Mutational analysis of a nanobody against a group II intron maturase-specific domain

Target sequence: MMFTAFLPAISNQALKRLSKTVRSWGLHRRTAQESSDLARTVNPVVRGWMNYYGRFYRSALYPLLDRINTYLLRWIQKKYRVGTKQALRRLARGHTSRPKYFAHWTWAAPAGARLRTTRAV

Starting nanobody sequence: QVQLVESGGGLVQAGGSLRLSCAASGFTDSILVVHWYRQAPGKEREWVAAISYILDNIHYADSVKGRFTISRDNAKNTVYLQMNSLKPEDTAVYYCNVAVLDDDDDDPDYWGQGTQVTVSS

Co-folded model of the target and the binder:
């Protein structure tokens, strides 16, 4: 089916449904898995969301995409038994070395290593 | 005990500026993201802006991009929303919302009481 109109705006109710989907993955609890396993779970679904909603309404997705980064941070904390600062450093390094490893990183990167460095000032 | 206190709302003429504050207390190192939302009478709550407290990501809704600036003062655990070039359609109660890094499966978000912004023509 060919679309000849603008893609629909994402509603609050749709955002709630997508958020529940993200929560249901339980990414932070998958400590027996590797980051590649998480990316394999997340990327096909999130790429679909970015394609469907993102051409005209990208900014509406950003809170959802940052929520995924929050769960990845929790995953690092639990898997490697590190605090927030070290987990954020690992997440930021992962993004720096592979900026497309998670599909959503192209739009909602975990940029915190730079701010945490400048926060020391 | 977690508390969020918004302030800085008021009455302003179109084209004017206001700066909102969201002061957070009782959060040790658990704050991940602070959002600003707004709700006009008879309308659904609308997302406005977000700042990652740790990830240093900043996002804006399209309707406010270029006019609103979100920032933070880590020493005061306070997030600001500088609102410039205000329009009557920006009239709403503005709420801050804090997402925390907590293992509570209830997805605990905390909301402030809101601060009224009224923009007259």
């Amino acid at each position: 089916m060919m679309f000849t109109a603008f893609l629909p705006a994402i509603s609050n109710q749709a955002l709630k449904r997508l958020s529940k989907t993200v929560r249901s993955w339980g990414l932070h609890r998958r400590t027996a898995q590797e980051s590649s396993d998480l990316a394999r779970t997340v990327n096909p679904v999130v790429r679909g969301w970015m394609n469907y909603y993102g051409r005209f309404y990208r900014s509406a997705l950003y809170p959802l995409l940052d929520r995924i980064n929050t769960y990845l941070l929790r995953w690092i904390q639990k898997k490697y038994r590190v605090g927030t600062k070290q987990a954020l450093r690992r997440l930021a390094r992962g993004h720096t070395s592979r900026p497309k490893y998670f599909a959503h990183w192209t739009w909602a990167a975990p940029a915190g290593a730079r701010l945490r460095t400048t926060r020391a000032v | 005990q977690v508390q969020l206190v918004e302030s800085g709302g008021g009455l302003v003429q179109a084209g004017g500026s206001l700066r909102l504050s969201c002061a957070a207390s009782g959060f040790t190192d658990s704050i991940l993201v602070v959002h600003w939302y707004r709700q006009a009478p008879g309308k659904e709550r609308e997302w406005v802006a977000a700042i990652s407290y740790i990830l240093d990501n900043i996002h804006y809704a399209d309707s406010v991009k270029g006019r609103f600036t979100i920032s933070r003062d880590n020493a005061k655990n306070t997030v600001y929303l500088q609102m410039n070039s205000l329009k009557p359609e920006d009239t709403a109660v503005y709420y801050c919302n804090v997402a925390v890094l907590d293992d509570d499966d209830d997805d605990p978000d905390y909301w402030g009481q809101g601060t009224q912004v009224t923009v007259s023509s």

The target was a group II intron maturase-specific domain-containing protein from Actinomycetes. Its largely helical site combined basic residues (Arg23, Arg29, Arg67, Arg74) with nonpolar surfaces around Pro63 and Leu73 and a loop at Ala109–Gly112. The nanobody met the basic residues with its aspartate-rich CDR3, and the rest with CDR1, CDR2 and the framework. Numbering is sequential along each chain. All structures and outcomes here are computed predictions, untested by experiment.

1. Per the model, binding after Asp105→Thr moved neither up nor down relative to the starting design, which remained the current lead. The salt bridge to target Arg29 gave way to a glancing contact with target Arg23 in a shifted pose, suggesting that this bridge was dispensable.

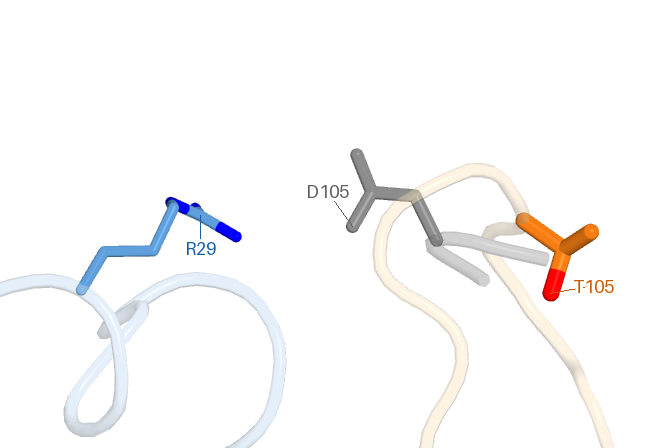
Asp105→Thr and target Arg29, with the old side chain gray, the new one orange and target residues blue. Throughout, dashed lines are the polar contacts of just the one model drawn; the text counts only contacts that most of the models share.

2. His35→Phe + Ile54→Leu + Ala99→Leu probably left the nanobody binding less tightly, and was discarded. Binder His35 had rested on target Pro63, and Ile54 on target Thr84 and Leu88, while Ala99 grazed target Arg67. The variant could not be placed reliably, so no single mutation could be blamed.

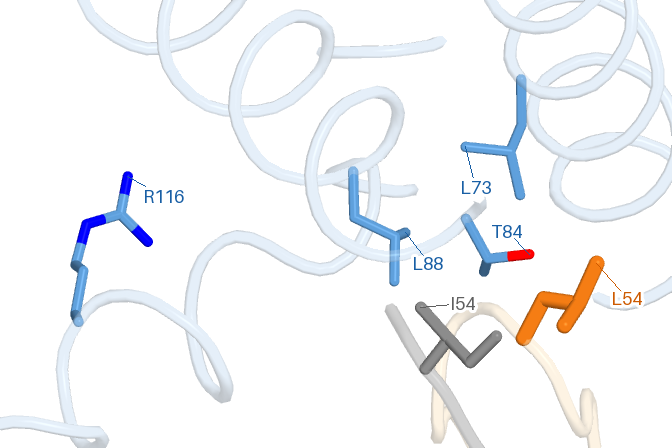
Ile54→Leu with target Leu73, Thr84, Leu88 and Arg116.

3. When Asp105→Ser was assessed, the design was predicted to perform like the current lead, which was retained. Serine gave up the bridge to target Arg29 and found no stable partner, again implying that the charge mattered little in this background.

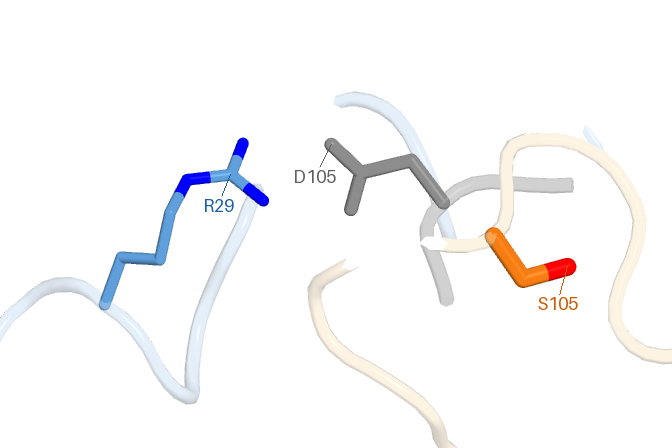
Asp105→Ser with target Arg29.

4. Engineered into the current lead, Ile54→Tyr + Asp56→Glu + Leu101→Asp preserved predicted binding and was not adopted. Binder Tyr54 left target Thr84 and Leu88 for Thr70, Leu73 and Arg74, Asp101 paired with that arginine, and Glu56 had no lasting contact. The shifted pose lost salt bridges to target Lys78 and Arg29, perhaps cancelling the gains.

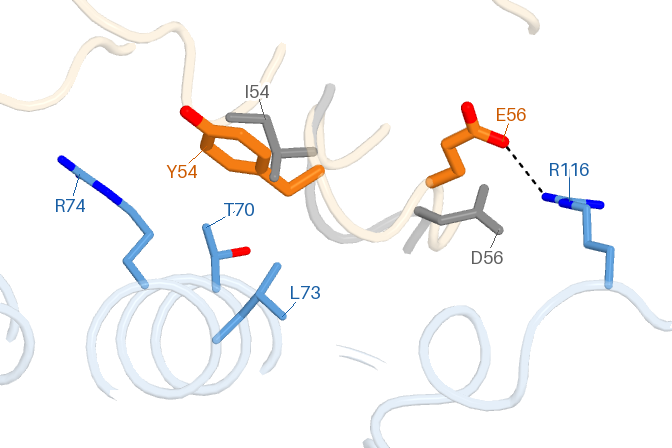
Ile54→Tyr + Asp56→Glu with target Thr70, Leu73, Arg74 and Arg116, the old binder overlaid on the new pose.

5. With Asp105→Glu, modelled binding stayed put, as did the lead. Although still acidic, the longer side chain lost the bridge to target Arg29 and only brushed target Arg23.

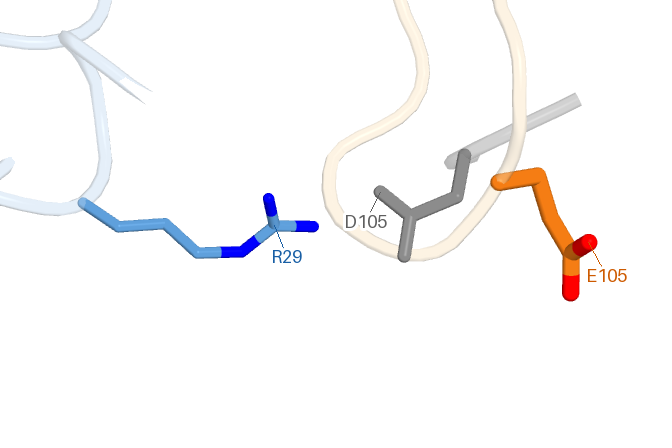
Asp105→Glu with target Arg29.

6. Per the model, Ile54→Val + Leu101→Asp + Asp107→Asn moved binding in neither direction, and the lead stood. Binder Val54 settled on target Leu73, while positions 101 and 107 released target Arg74, Arg23 and Arg67. The contacts did not explain why these losses were tolerated.

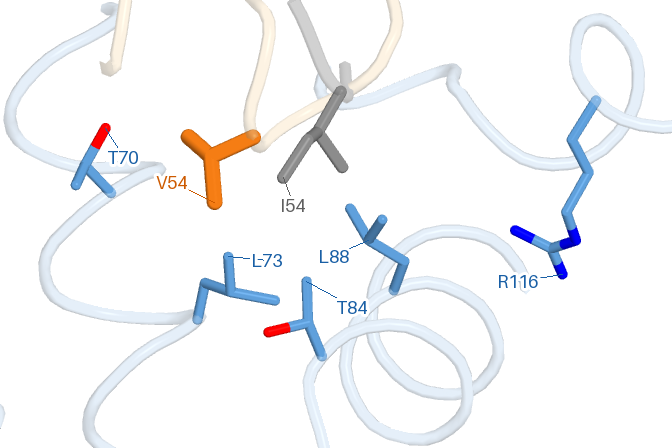
Ile54→Val with target Thr70, Leu73, Thr84 and Leu88.

7. Leu32→Ile + Leu55→Thr + Asp102→Leu probably left binding about as tight, and was not kept. Binder Ile32 drew back from target Thr70, Thr55 exchanged target Leu88 and Pro110 for Ala111, and Leu102 lost a marginal contact with target Arg74.

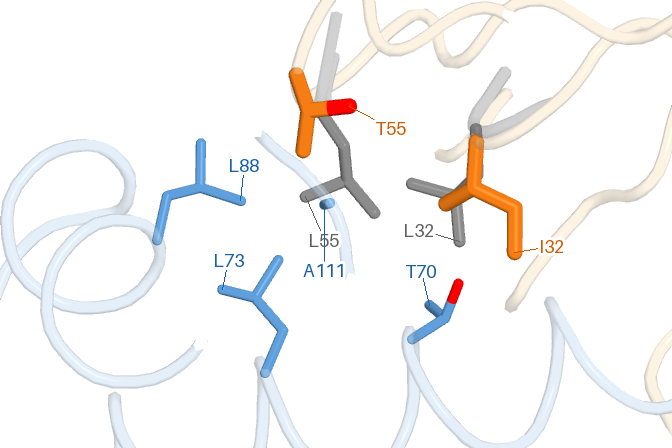
Leu55→Thr + Leu32→Ile with target Thr70, Leu73, Leu88 and Ala111, the old binder overlaid on the new pose.

8. Assessed alone, Leu32→Ile gave a design predicted to outperform the current lead, and it became the new lead. Isoleucine touched target Thr70 less than leucine had, but the pose shifted, bringing binder Ile54 and Leu55 onto target Leu73, and Leu55 onto target Asn69. The benefit of the β-branched residue therefore seemed indirect, arising from a reseated CDR2.

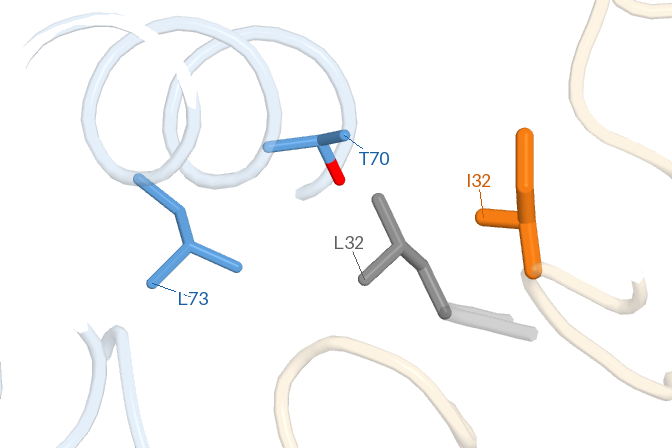
Leu32→Ile with target Thr70 and Leu73.

9. Engineered into this lead, Val33→Ile loosened predicted binding and was set aside. Isoleucine reached target Asp66 and Arg67, where valine had made no stable contact. However, the pose moved, separating binder Asp56 from target Arg114 and binder Trp47 from target Tyr62, which may have outweighed the new packing.

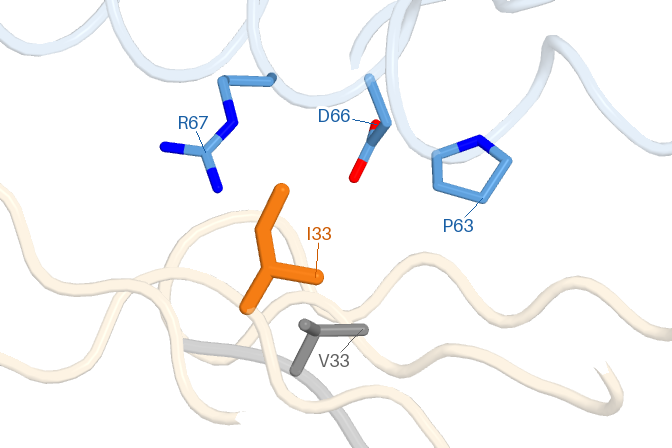
Val33→Ile with target Pro63, Asp66 and Arg67.

10. With Leu101→Ile + Asp106→Glu + Asp107→Asn, computed binding went down, and the lead was unchanged. Binder Ile101 added contacts with target His28, Thr70 and Tyr71, but CDR3 lost salt bridges to target Arg23, Arg67 and Arg74. Broader packing and a regained bridge to target Lys78 apparently failed to compensate.

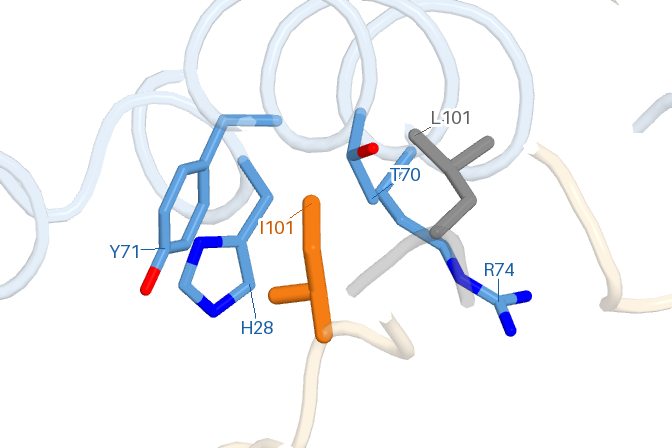
Leu101→Ile with target His28, Thr70, Tyr71 and Arg74, the old binder overlaid on the new pose.

11. Per the model, binding after Leu55→Ile + Asn57→Leu + Asp104→Ser moved sharply downward, and the design was dropped. Binder Leu55 had lain against target Asp66, Asn69 and Leu73, Asn57 had hydrogen-bonded to the backbone of target Ala109, and Asp104 had lacked a partner. Disruption of CDR2 was plausible, but no dependable structure emerged to confirm it.

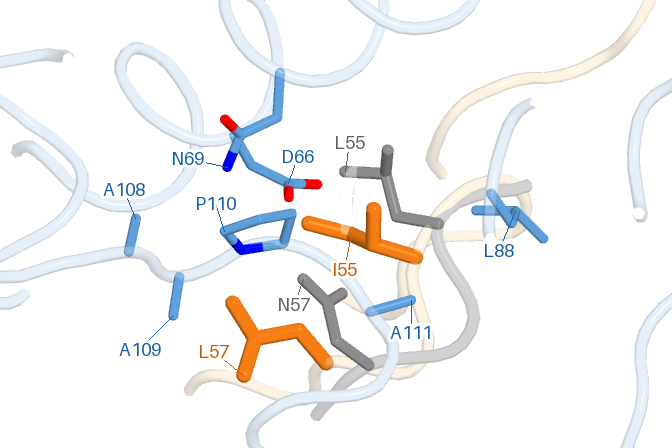
Leu55→Ile + Asn57→Leu with target Asp66, Asn69, Leu88 and Ala108–Ala111.

12. Asp105→Val probably left the nanobody binding less tightly, and was rejected. In the current lead, binder Asp105 engaged target Arg23 and His28 and formed a salt bridge with target Arg74, whereas valine merely grazed Arg23. This new role could explain why a previously tolerant position had become sensitive, although valine was also the only nonpolar replacement tried.

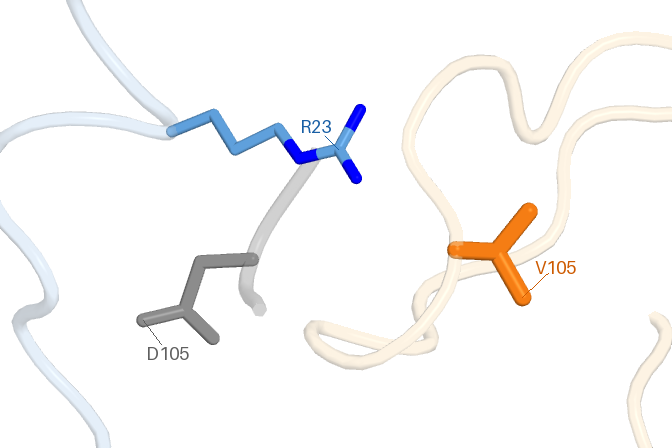
Asp105→Val with target Arg23, the old binder overlaid on the new pose.

13. When Asp107→Ser was assessed, the design was predicted to underperform the lead, which was kept. The short, neutral serine lost the salt bridge to target Arg67, and binder Asp105 also released target Arg74. Charge pairing seemed to matter more here than in design 6.

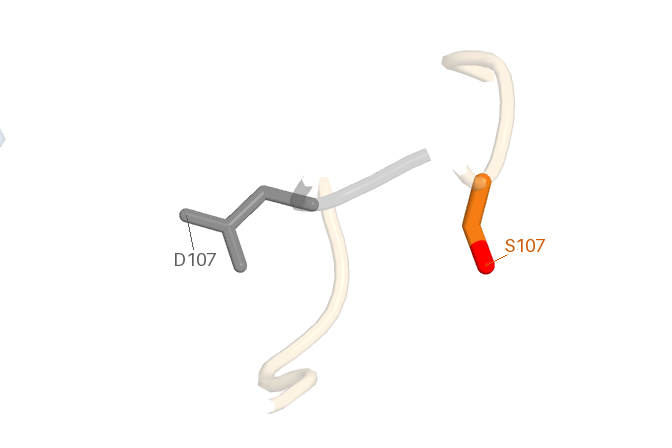
Asp107→Ser, the old binder overlaid on the new pose, with no target residue near enough to draw.

14. Introduced into the current lead, His59→Ile loosened modelled binding and was not retained. Isoleucine stayed against target Tyr62 but lost target Ala108 and could not reproduce histidine's hydrogen bond to target Asp66. That bond may have mattered, although the bridge from binder Asp105 to target Arg74 also disappeared.

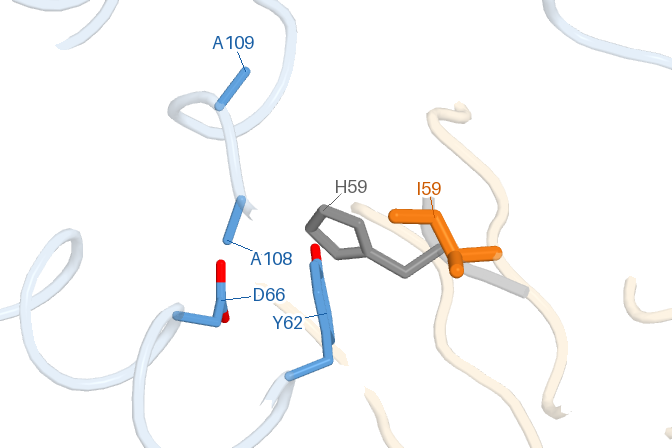
His59→Ile with target Tyr62, Asp66, Ala108 and Ala109.

15. With Val33→Ile + Asn57→Leu + Ala99→Glu, predicted binding went up greatly, and this design became the current lead. Two idle binder positions were recruited in a shifted pose: Ile33 lay against target Pro63 and Arg67, and Glu99 formed a salt bridge with that arginine. Binder Leu57 traded the hydrogen bond to target Ala109 for packing against target Asp66 and Ala111. No mutation could be credited individually, and Ile33 alone had been unfavorable, suggesting that its effect depended on its partners.

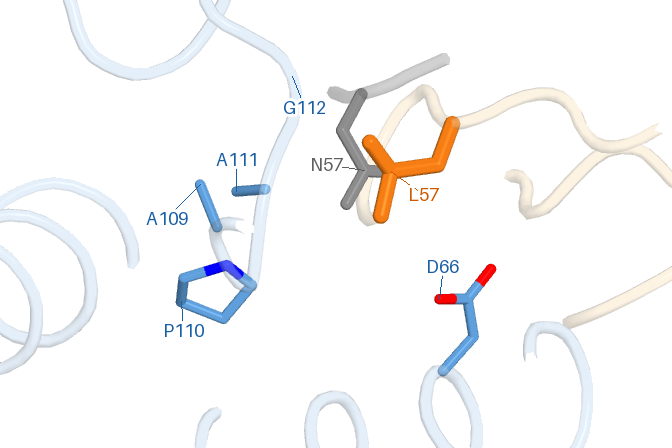
Asn57→Leu with target Asp66 and Ala109–Gly112.

16. Per the model, binding after Glu99→Arg moved steeply downward, so glutamate was kept. The salt bridge to target Arg67 became a close approach of two positive charges, and binder Ile32 and Ile33 lost their hold on that residue. Repulsion was the likely cause.

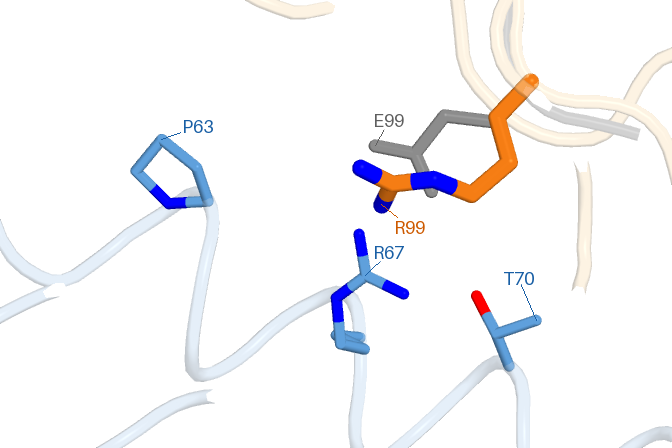
Glu99→Arg with target Pro63, Arg67 and Thr70, the old binder overlaid on the new pose.

17. Ala50→Glu probably left the nanobody binding far less tightly, and was discarded. Binder Ala50 had sat against target Pro63. The variant yielded no reliable pose, but a larger, charged side chain would be expected to fit poorly at this nonpolar contact.

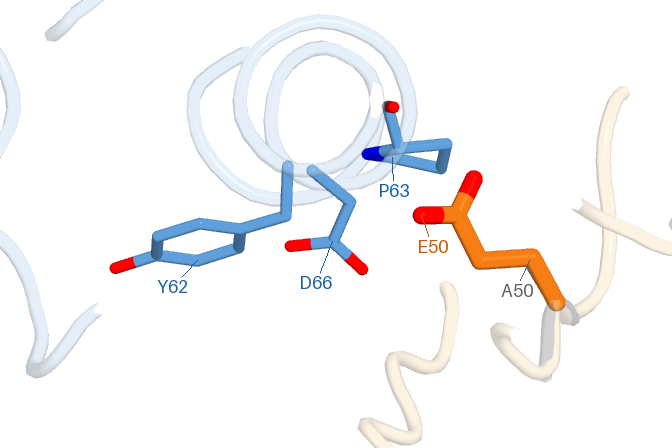
Ala50→Glu with target Tyr62, Pro63 and Asp66, the variant overlaid on the earlier pose.

The best design overall was design 15, which carried Leu32→Ile + Val33→Ile + Asn57→Leu + Ala99→Glu and was predicted to bind far better than the starting nanobody.

Final sequence: QVQLVESGGGLVQAGGSLRLSCAASGFTDSIIIVHWYRQAPGKEREWVAAISYILDLIHYADSVKGRFTISRDNAKNTVYLQMNSLKPEDTAVYYCNVEVLDDDDDDPDYWGQGTQVTVSS

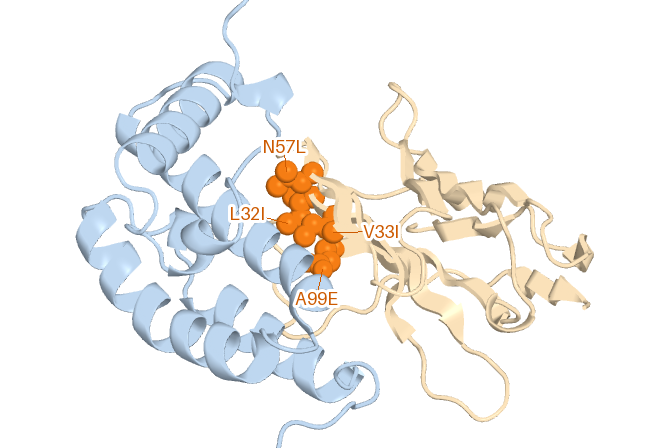
The final complex, with the target pale blue, the binder pale orange and side chains differing from the start as orange spheres.

The predictions favored a binder that surrounded target Pro63 with uncharged side chains, namely Ile33, His35, Trp47 and a small Ala50. Target Arg67 was best met by an acid at binder position 99, together with packing from Ile32 and Ile33 and backbone hydrogen bonds from Val100 and Leu101. In CDR2, the preferred arrangement had Ser52 and His59 hydrogen-bonding to target Asp66, while aliphatic Ile54, Leu55 and Leu57 covered target Leu73, Asn69 and Ala111, respectively.

An acidic CDR3 was also favored, although its partners changed with the pose: binder Asp102, Asp103 and Asp107 finally paired with target Arg29, Arg23 and Lys16. The predictions argued against a positive charge at binder position 99, a large charged residue at 50, loss of hydrogen bonding at 59, and removal of Asp105 or Asp107 in the Leu32→Ile lead. Added packing alone was no guarantee of improvement when contacts elsewhere were lost.